The target is galactosyldiacylglycerol synthase from unclassified Acidobacteriota.

Target sequence: MIKLYDNENENEVGIISEAQLDVLVEELADESLDEYTYNINPKVISYLEGSGADSDLITLLRRALGSRTSMELRYEPD

Starting antibody Fv, numbered sequentially along each chain: VH: QVQLQESGPGLVKPSETLSLTCTVSGYSKSYLITYNWIRQPFGKGLEWMGYINLKGNTNFNPSLKNRVTISRDTSKNQFSLKLSSVTAADTAVYYCARFHRVLGSDYWGQGTTVTVSS VL: DIQMTQSPSSLSASVGDRVTITCRASQDIRYPLNWYQQKPGKAPKLLIYYASHLASGVPSRFSGSGSGTDYTFTISSLQPEDIATYFCQQSRFNLLTFGGGTKLEIK

The predicted pose of the binder on its target:
């Protein structure tokens, strides 16, 4: 299992599977300068949803983003 | 289950290109996996040379990036190293390795010695 | 580039001793530090990943800790089969850098 953190405030935002992380890495590889972090915004989440990311992952990402226009996620082993 | 095997010439002349291939018995469909070349001069430390991932994205050690190319043949489950303009300083054991970016998983070949000599 | 300074370069200890090896990074690497064991004539083997996680099948006498720039690898009770060279390795910024290694011998 993989822990997701909000890299801006260090809060743990959830636990995801390796398969869910694989979707993030596959679809967002070009959006990261550090292989452990990704910039997330509403358009990125909609893109992931349209690319077949499962609904649990999408719900988690939208909750983590909240009302912000963007955020930085970090992932690490659980 | 997963096995990696290096192959290629053990002797290369100075100024020529070193070329090695790694054959992987377990093809991964995960974008979290990287396929790496690491070398080790006899009695010395490990030097990472670069990796390639499932998308074909590469990253190289900056000290070598003008000389190193890593490529992948998906139809043969192989990835390859080319190191140009070799000198005696490039004499080493060369390993191929499969790493997981996040989880603790590593698979290494046995290593192959490449000697650069006239 | 991130430089890794590993110390000591060599170490002799007795069976049962606590052994400590350190790595210092030239800048903050935020936990993506690994520790490898390499026995003579063999490829390296991962022991610790992400500073403190034990790789599968690795005995619990091996542990890692640290954050930021300073990382420590510990063998709580040295065993005869632990004769090896140990390397730290960082992987932040899509670049992998190994430390210089610590050759461990048993008296």
């Amino acid at each position: 299992m993989i822990k997701l953190y909000d890299n801006e405030n260090e809060n743990e935002v959830g636990i995801i599977s390796e398969a869910q992380l694989d979707v993030l890495v596959e679809e967002l590889a070009d959006e990261s300068l550090d292989e452990y972090t990704y910039n997330i915004n509403p358009k990125v989440i909609s893109y992931l949803e349209g690319s077949g990311a499962d609904s649990d992952l999408i719900t988690l990402l939208r909750r983590a983003l909240g009302s912000r226009t963007s955020m930085e996620l970090r992932y690490e082993p659980d | 289950q997963v096995q990696l095997q290096e192959s290629g010439p053990g002797l290369v002349k100075p100024s020529e290109t070193l070329s090695l291939t790694c054959t992987v018995s377990g093809y991964s469909k995960s974008y979290l996996i990287t396929y790496n070349w690491i070398r080790q001069p006899f009695g010395k430390g490990l030097e990472w040379m670069g990796y390639i991932n499932l998308k074909g994205n590469t990253n190289f050690n900056p000290s070598l990036k003008n000389r190193v190319t890593i490529s992948r043949d998906t139809s043969k489950n192989q990835f390859s190293l080319k190191l140009s303009s070799v000198t005696a300083a490039d004499t080493a054991v060369y390993y191929c390795a499969r790493f997981h970016r996040v989880l603790g998983s590593d698979y290494w070949g046995q290593g192959t010695t490449v000697t650069v000599s006239s | 580039d991130i430089q890794m300074t590993q110390s000591p370069s060599s170490l002799s200890a007795s069976v049962g001793d606590r052994v400590t090896i350190t790595c210092r990074a030239s800048q903050d690497i935020r936990y993506p530090l690994n520790w490898y064991q390499q026995k003579p004539g063999k490829a390296p083997k991962l022991l610790i990943y992400y500073a403190s996680h034990l790789a599968s099948g690795v005995p619990s006498r091996f542990s890692g800790s640290g954050s930021g720039t300073d990382y420590t690898f510990t063998i709580s009770s040295l065993q005869p089969e632990d004769i090896a060279t140990y390397f730290c390795q960082q992987s932040r910024f899509n670049l992998l850098t190994f430390g210089g290694g610590t050759k461990l011998e048993i008296k």

Every structure and effect below comes from a computed prediction of the interface, not from measurement.

## VH Tyr31→Asp / VL Tyr50→Asn

These substitutions were predicted to impair binding severely. VH Tyr31 had rested on the target's Val25 and Glu26, and VL Tyr50 on its Tyr36, Glu76 and Pro77. The variant could not be placed reliably, perhaps because it lost two rings and brought negative charge to an acidic surface.

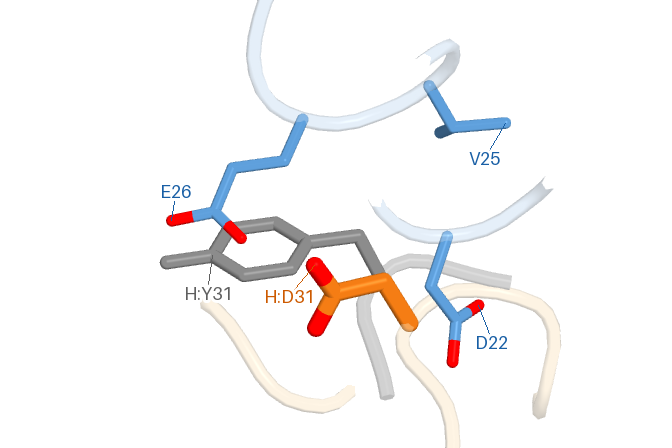
VH Tyr31→Asp near target Asp22, Val25 and Glu26, with the old side chain gray, the new one orange and the target blue. Throughout, dashed lines are the polar contacts of just the one model drawn; a bond that most other predictions lack is treated as absent in the text.

## VH Arg101→Ile / VL Tyr50→Trp

Predicted binding with this pair improved, making it the running best. VH Ile101 gave up a salt bridge to target Glu35 but kept the backbone hydrogen bond to Tyr36. VL Trp50 met the same residues as the tyrosine, possibly covering them better with its larger ring, though either substitution could explain the gain.

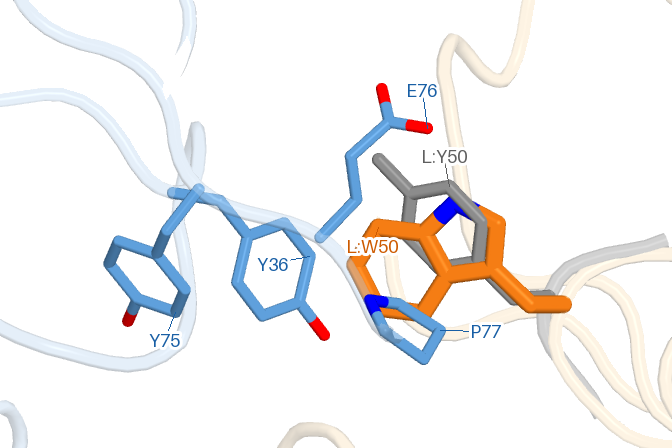
VL Tyr50→Trp beside target Tyr36, Glu76 and Pro77.

## VH Ser30→Asp / VH Tyr31→Thr

Modelled affinity decreased relative to the running best. VH Thr31 hydrogen-bonded to target Asp22 but lacked the tyrosine's contacts with Glu26, while VH Asp30 sat near the target's negatively charged Glu18. Lost packing and repulsion may both have contributed.

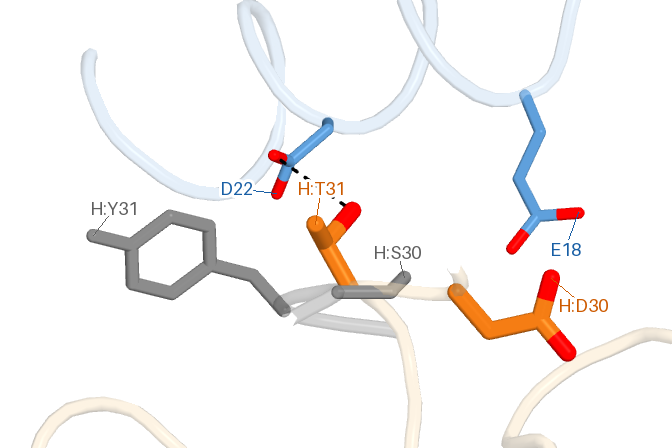
VH Ser30→Asp / VH Tyr31→Thr near target Glu18 and Asp22, with the old binder overlaid on the new pose.

## VH Thr34→Tyr / VL Tyr31→Phe

The prediction was favorable, and both substitutions were carried forward. VH Thr34 had made no consistent contact, whereas tyrosine reached the target's Leu33. VL Phe31 lost the contacts with target Arg74 and only grazed Tyr36. Covering the hydrophobic leucine may have outweighed that loss, helped by a new hydrogen bond from the VL Phe93 backbone to target Asp34.

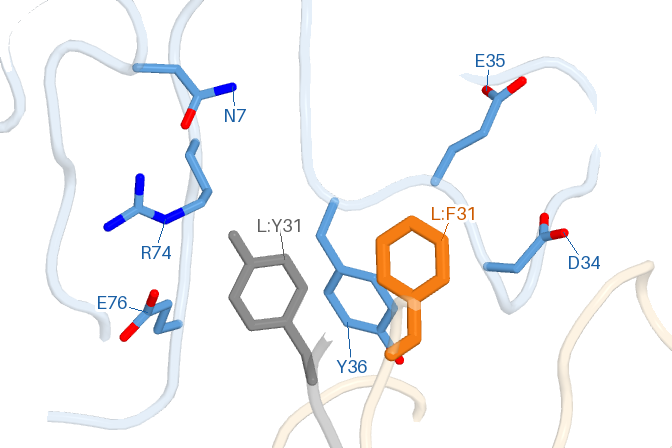
VL Tyr31→Phe among target Asp34, Tyr36 and Arg74.

## VH Tyr31→Pro / VL Trp50→Tyr

This pair was predicted to weaken binding greatly. VH Pro31 still lay against the target helix but lost the hydrogen bonds to Asp22 and Glu26, as might be expected without a backbone NH or a hydroxyl. VL Tyr50 kept the tryptophan's partners and added a hydrogen bond to target Glu76, apparently too little to compensate.

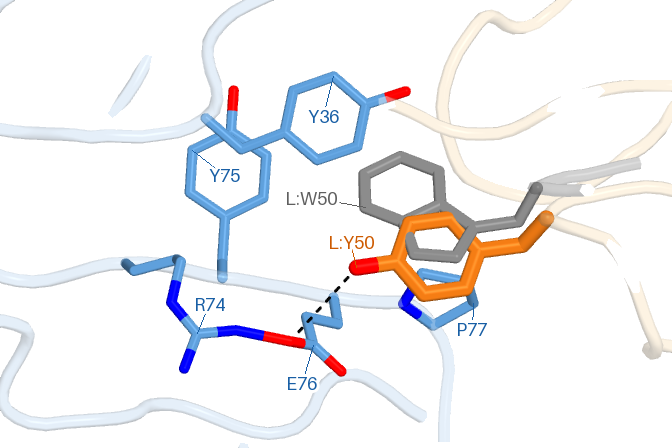
VL Trp50→Tyr beside target Tyr36, Glu76 and Pro77.

## VH Tyr51→Arg / VL Tyr49→Val

Computed binding worsened sharply. VH Arg51 formed a salt bridge with target Glu35, but neither it nor VH Tyr34 now covered Leu33. The shorter VL Val49 no longer held target Pro77. New charge pairing seems to have been a poor trade for aromatic packing.

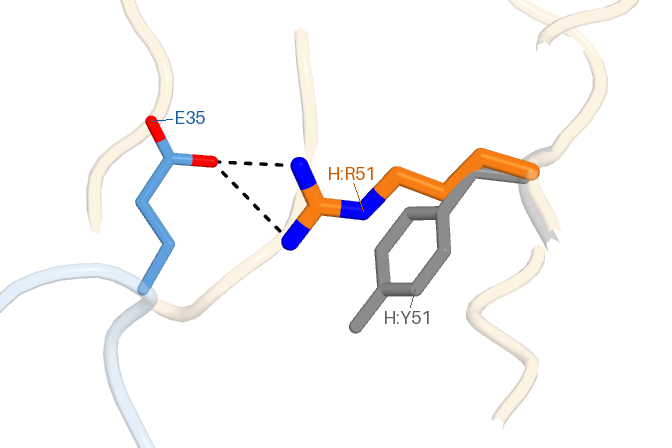
VH Tyr51→Arg near target Glu35, with the old binder overlaid on the new pose.

## VH Ile101→Met / VH Val102→Trp

Predicted affinity fell far below that of the running best. VH Met101 reached target Leu33 but lost the backbone hydrogen bond to Tyr36, and VH Trp102 found no partners beyond the valine's. VH His100 and VH Leu103 lost contacts with target Glu18 and Ile2, respectively, suggesting that the extra bulk displaced the loop.

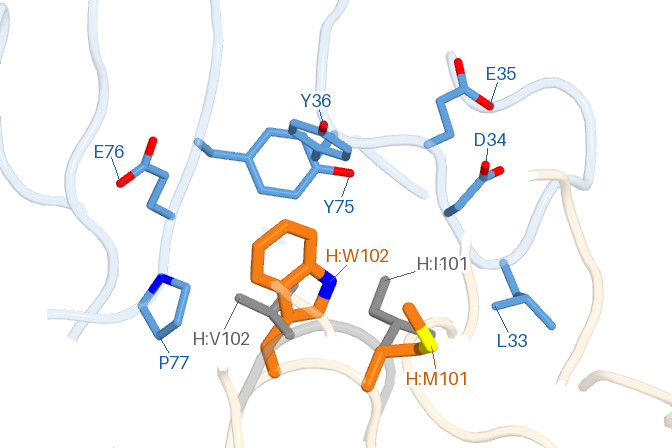
VH Ile101→Met / VH Val102→Trp with target Leu33, Tyr36 and Tyr75 to Pro77.

## VH Asn53→Tyr / VH Lys55→Met

The predicted effect was roughly neutral, and the pair was not kept. VH Tyr53 gained packing against target Leu33, while VH Met55 could not replace the lysine's hydrogen bonds to the target backbone at Val25, Glu26 and Ala29. The two changes may have cancelled out.

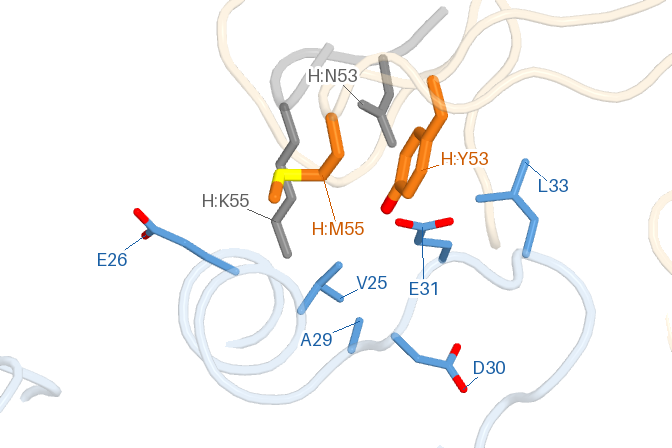
VH Asn53→Tyr / VH Lys55→Met near target Val25, Glu26, Ala29 and Leu33.

## VH Ser30→Val / VH Tyr51→Ala

These changes were computed to impair binding heavily. VH Val30 lost the serine's hydrogen bond to target Asp22, and VH Ala51 fell short of Leu33. Removing the VH Tyr51 ring again accompanied a large drop, although neither variant isolated it.

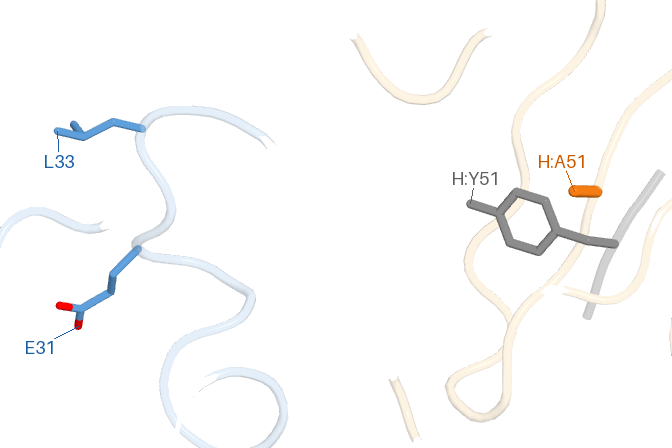
VH Tyr51→Ala near target Glu31 and Leu33.

## VL Phe31→Ile / VL Pro32→Ala

Modelled binding improved, and this variant became the running best. VL Ile31 and VL Ala32 only brushed target Glu76 and Tyr36, so their own contacts do not explain the gain. The interface may have resettled: VH Lys55 gained a hydrogen bond to the target's Leu28 backbone, and the VL Ser91 backbone gained one to Tyr36. Meanwhile, VH Tyr31 and VH Ile101 lost theirs to target Glu26 and Tyr36.

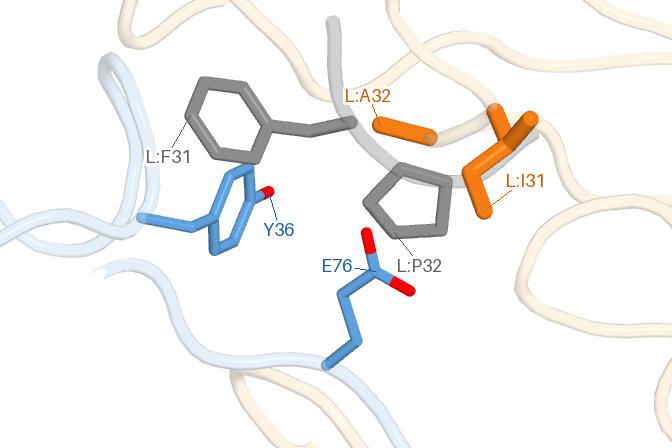
VL Phe31→Ile / VL Pro32→Ala near target Tyr36 and Glu76, with the old binder overlaid on the new pose.

## VL Tyr49→Trp / VL Phe93→Leu

Against the new running best, predicted affinity dropped steeply. VL Trp49 still met target Pro77, but VL His53 no longer did. Backbone hydrogen bonds from VL positions 93 and 94 to the target's Asp34 and Leu33 also disappeared, suggesting that a side-chain swap can disturb main-chain pairing.

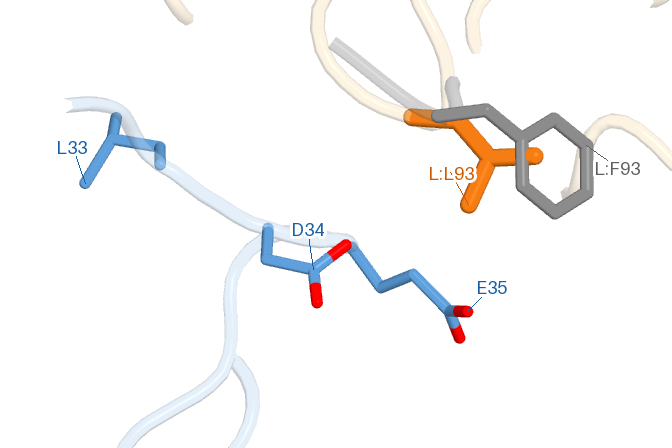
VL Phe93→Leu beside target Leu33, Asp34 and Glu35.

## VH Tyr34→Phe / VL Leu95→Glu

This pair had little predicted effect and was not carried forward. VH Phe34 covered target Leu33 as the tyrosine had, so the ring probably matters more than the hydroxyl. VL position 95 had hardly any contact to lose.

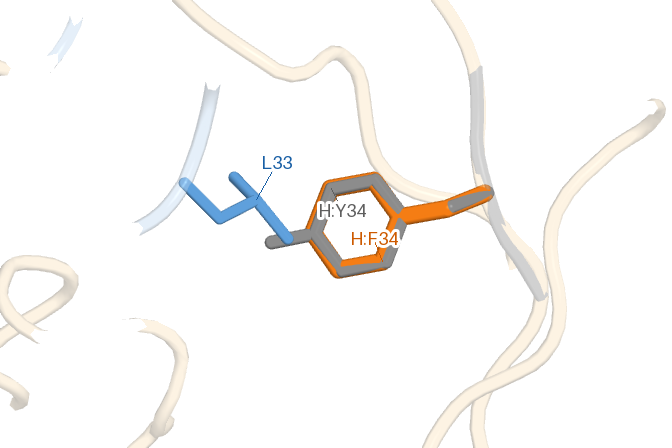
VH Tyr34→Phe beside target Leu33.

## VH Ser30→Ile / VH Leu32→Gln

These substitutions were predicted to damage binding badly, and no reliable complex emerged. VH Ser30 had only skimmed target Asp22, but VH Leu32 had nestled among the target's Glu18, Leu21, Asp22 and Val25. Polar glutamine probably suits the hydrophobic center of that patch poorly.

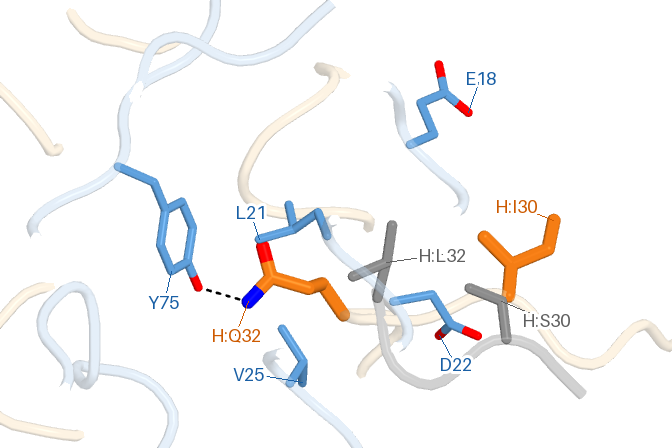
VH Ser30→Ile / VH Leu32→Gln with target Glu18, Leu21, Asp22 and Val25.

## VH Leu32→Asp / VL Ile31→Val

Computed binding was far worse, again without a dependable placement. Trimming the peripheral VL Ile31 was a mild change. The likelier cause was VH Asp32, which put a negative charge where leucine had met hydrophobic and acidic target side chains.

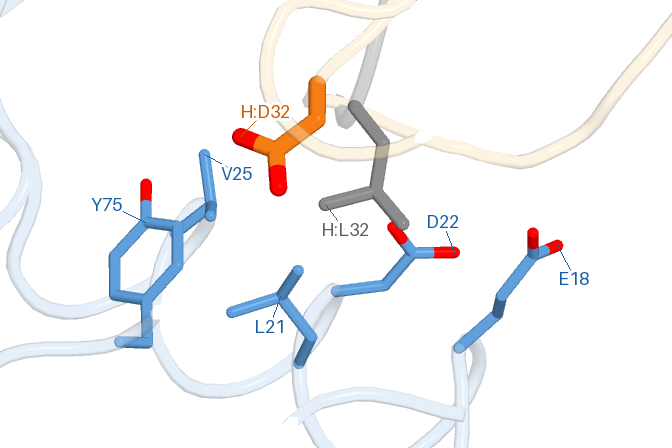
VH Leu32→Asp with target Glu18, Leu21, Asp22 and Val25.

## VH Asn53→Arg / VL Leu95→Phe

Modelled affinity declined from the running best. VH Arg53 traded a hydrogen bond to target Asp30 for one to the Ser32 backbone, plus packing against Leu33. VL Phe95 made no lasting contact, and nearby VL Phe93 lost its backbone pairing with target Asp34. Either lost bond could have mattered.

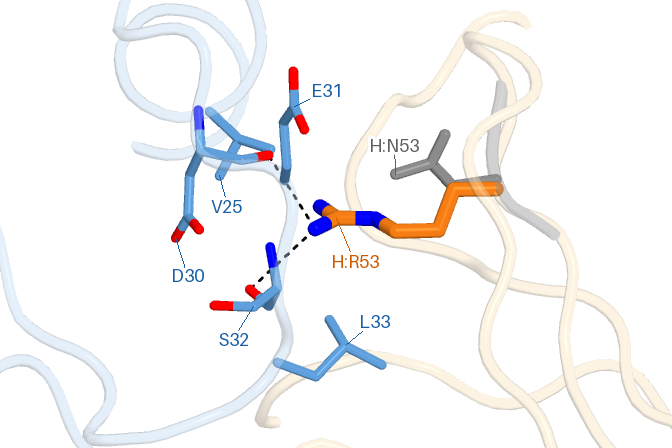
VH Asn53→Arg near target Asp30, Ser32 and Leu33.

## The overall best design

The best design carried VH Thr34→Tyr / VH Arg101→Ile / VL Tyr31→Ile / VL Pro32→Ala / VL Tyr50→Trp. Its interface was modelled with confidence, and it was predicted to bind far better than the starting Fv.

Final sequence: VH: QVQLQESGPGLVKPSETLSLTCTVSGYSKSYLIYYNWIRQPFGKGLEWMGYINLKGNTNFNPSLKNRVTISRDTSKNQFSLKLSSVTAADTAVYYCARFHIVLGSDYWGQGTTVTVSS VL: DIQMTQSPSSLSASVGDRVTITCRASQDIRIALNWYQQKPGKAPKLLIYWASHLASGVPSRFSGSGSGTDYTFTISSLQPEDIATYFCQQSRFNLLTFGGGTKLEIK

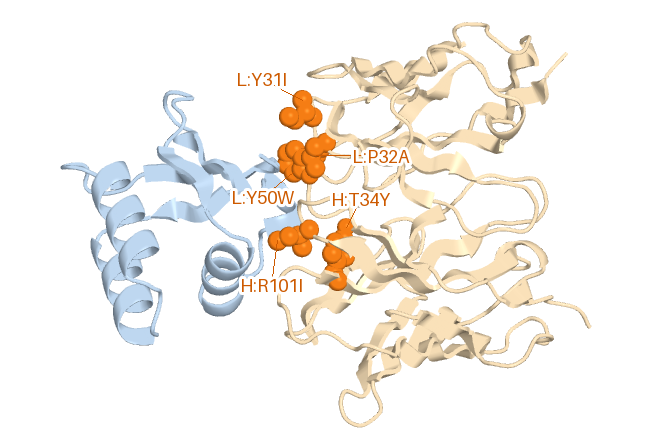
The final complex, with the target pale blue, the binder pale orange and the changed side chains as orange spheres.

Although this site is acidic, the predictions favor covering its hydrophobic patches. They point to tyrosine at VH 31 and leucine at VH 32 against the target helix from Glu18 to Glu26, and aromatic rings at VH 34 and VH 51 around its Leu33. Around target Tyr36 and Tyr75 to Pro77, they favor aliphatic VH Ile101, Val102 and Leu103 alongside aromatic VL Tyr49 and Trp50. Hydrogen bonds from VL Ser91 to target Tyr36, and from the backbones of VL Phe93 and Asn94 to its Asp34 and Leu33, support that packing.

Because substitutions came in pairs, each preference is an inference. Still, the predictions argue against acidic residues at VH 30 to 32, proline at VH 31, a polar side chain at VH 32, extra bulk at VH 101 and 102, and giving up aromatic packing for a salt bridge.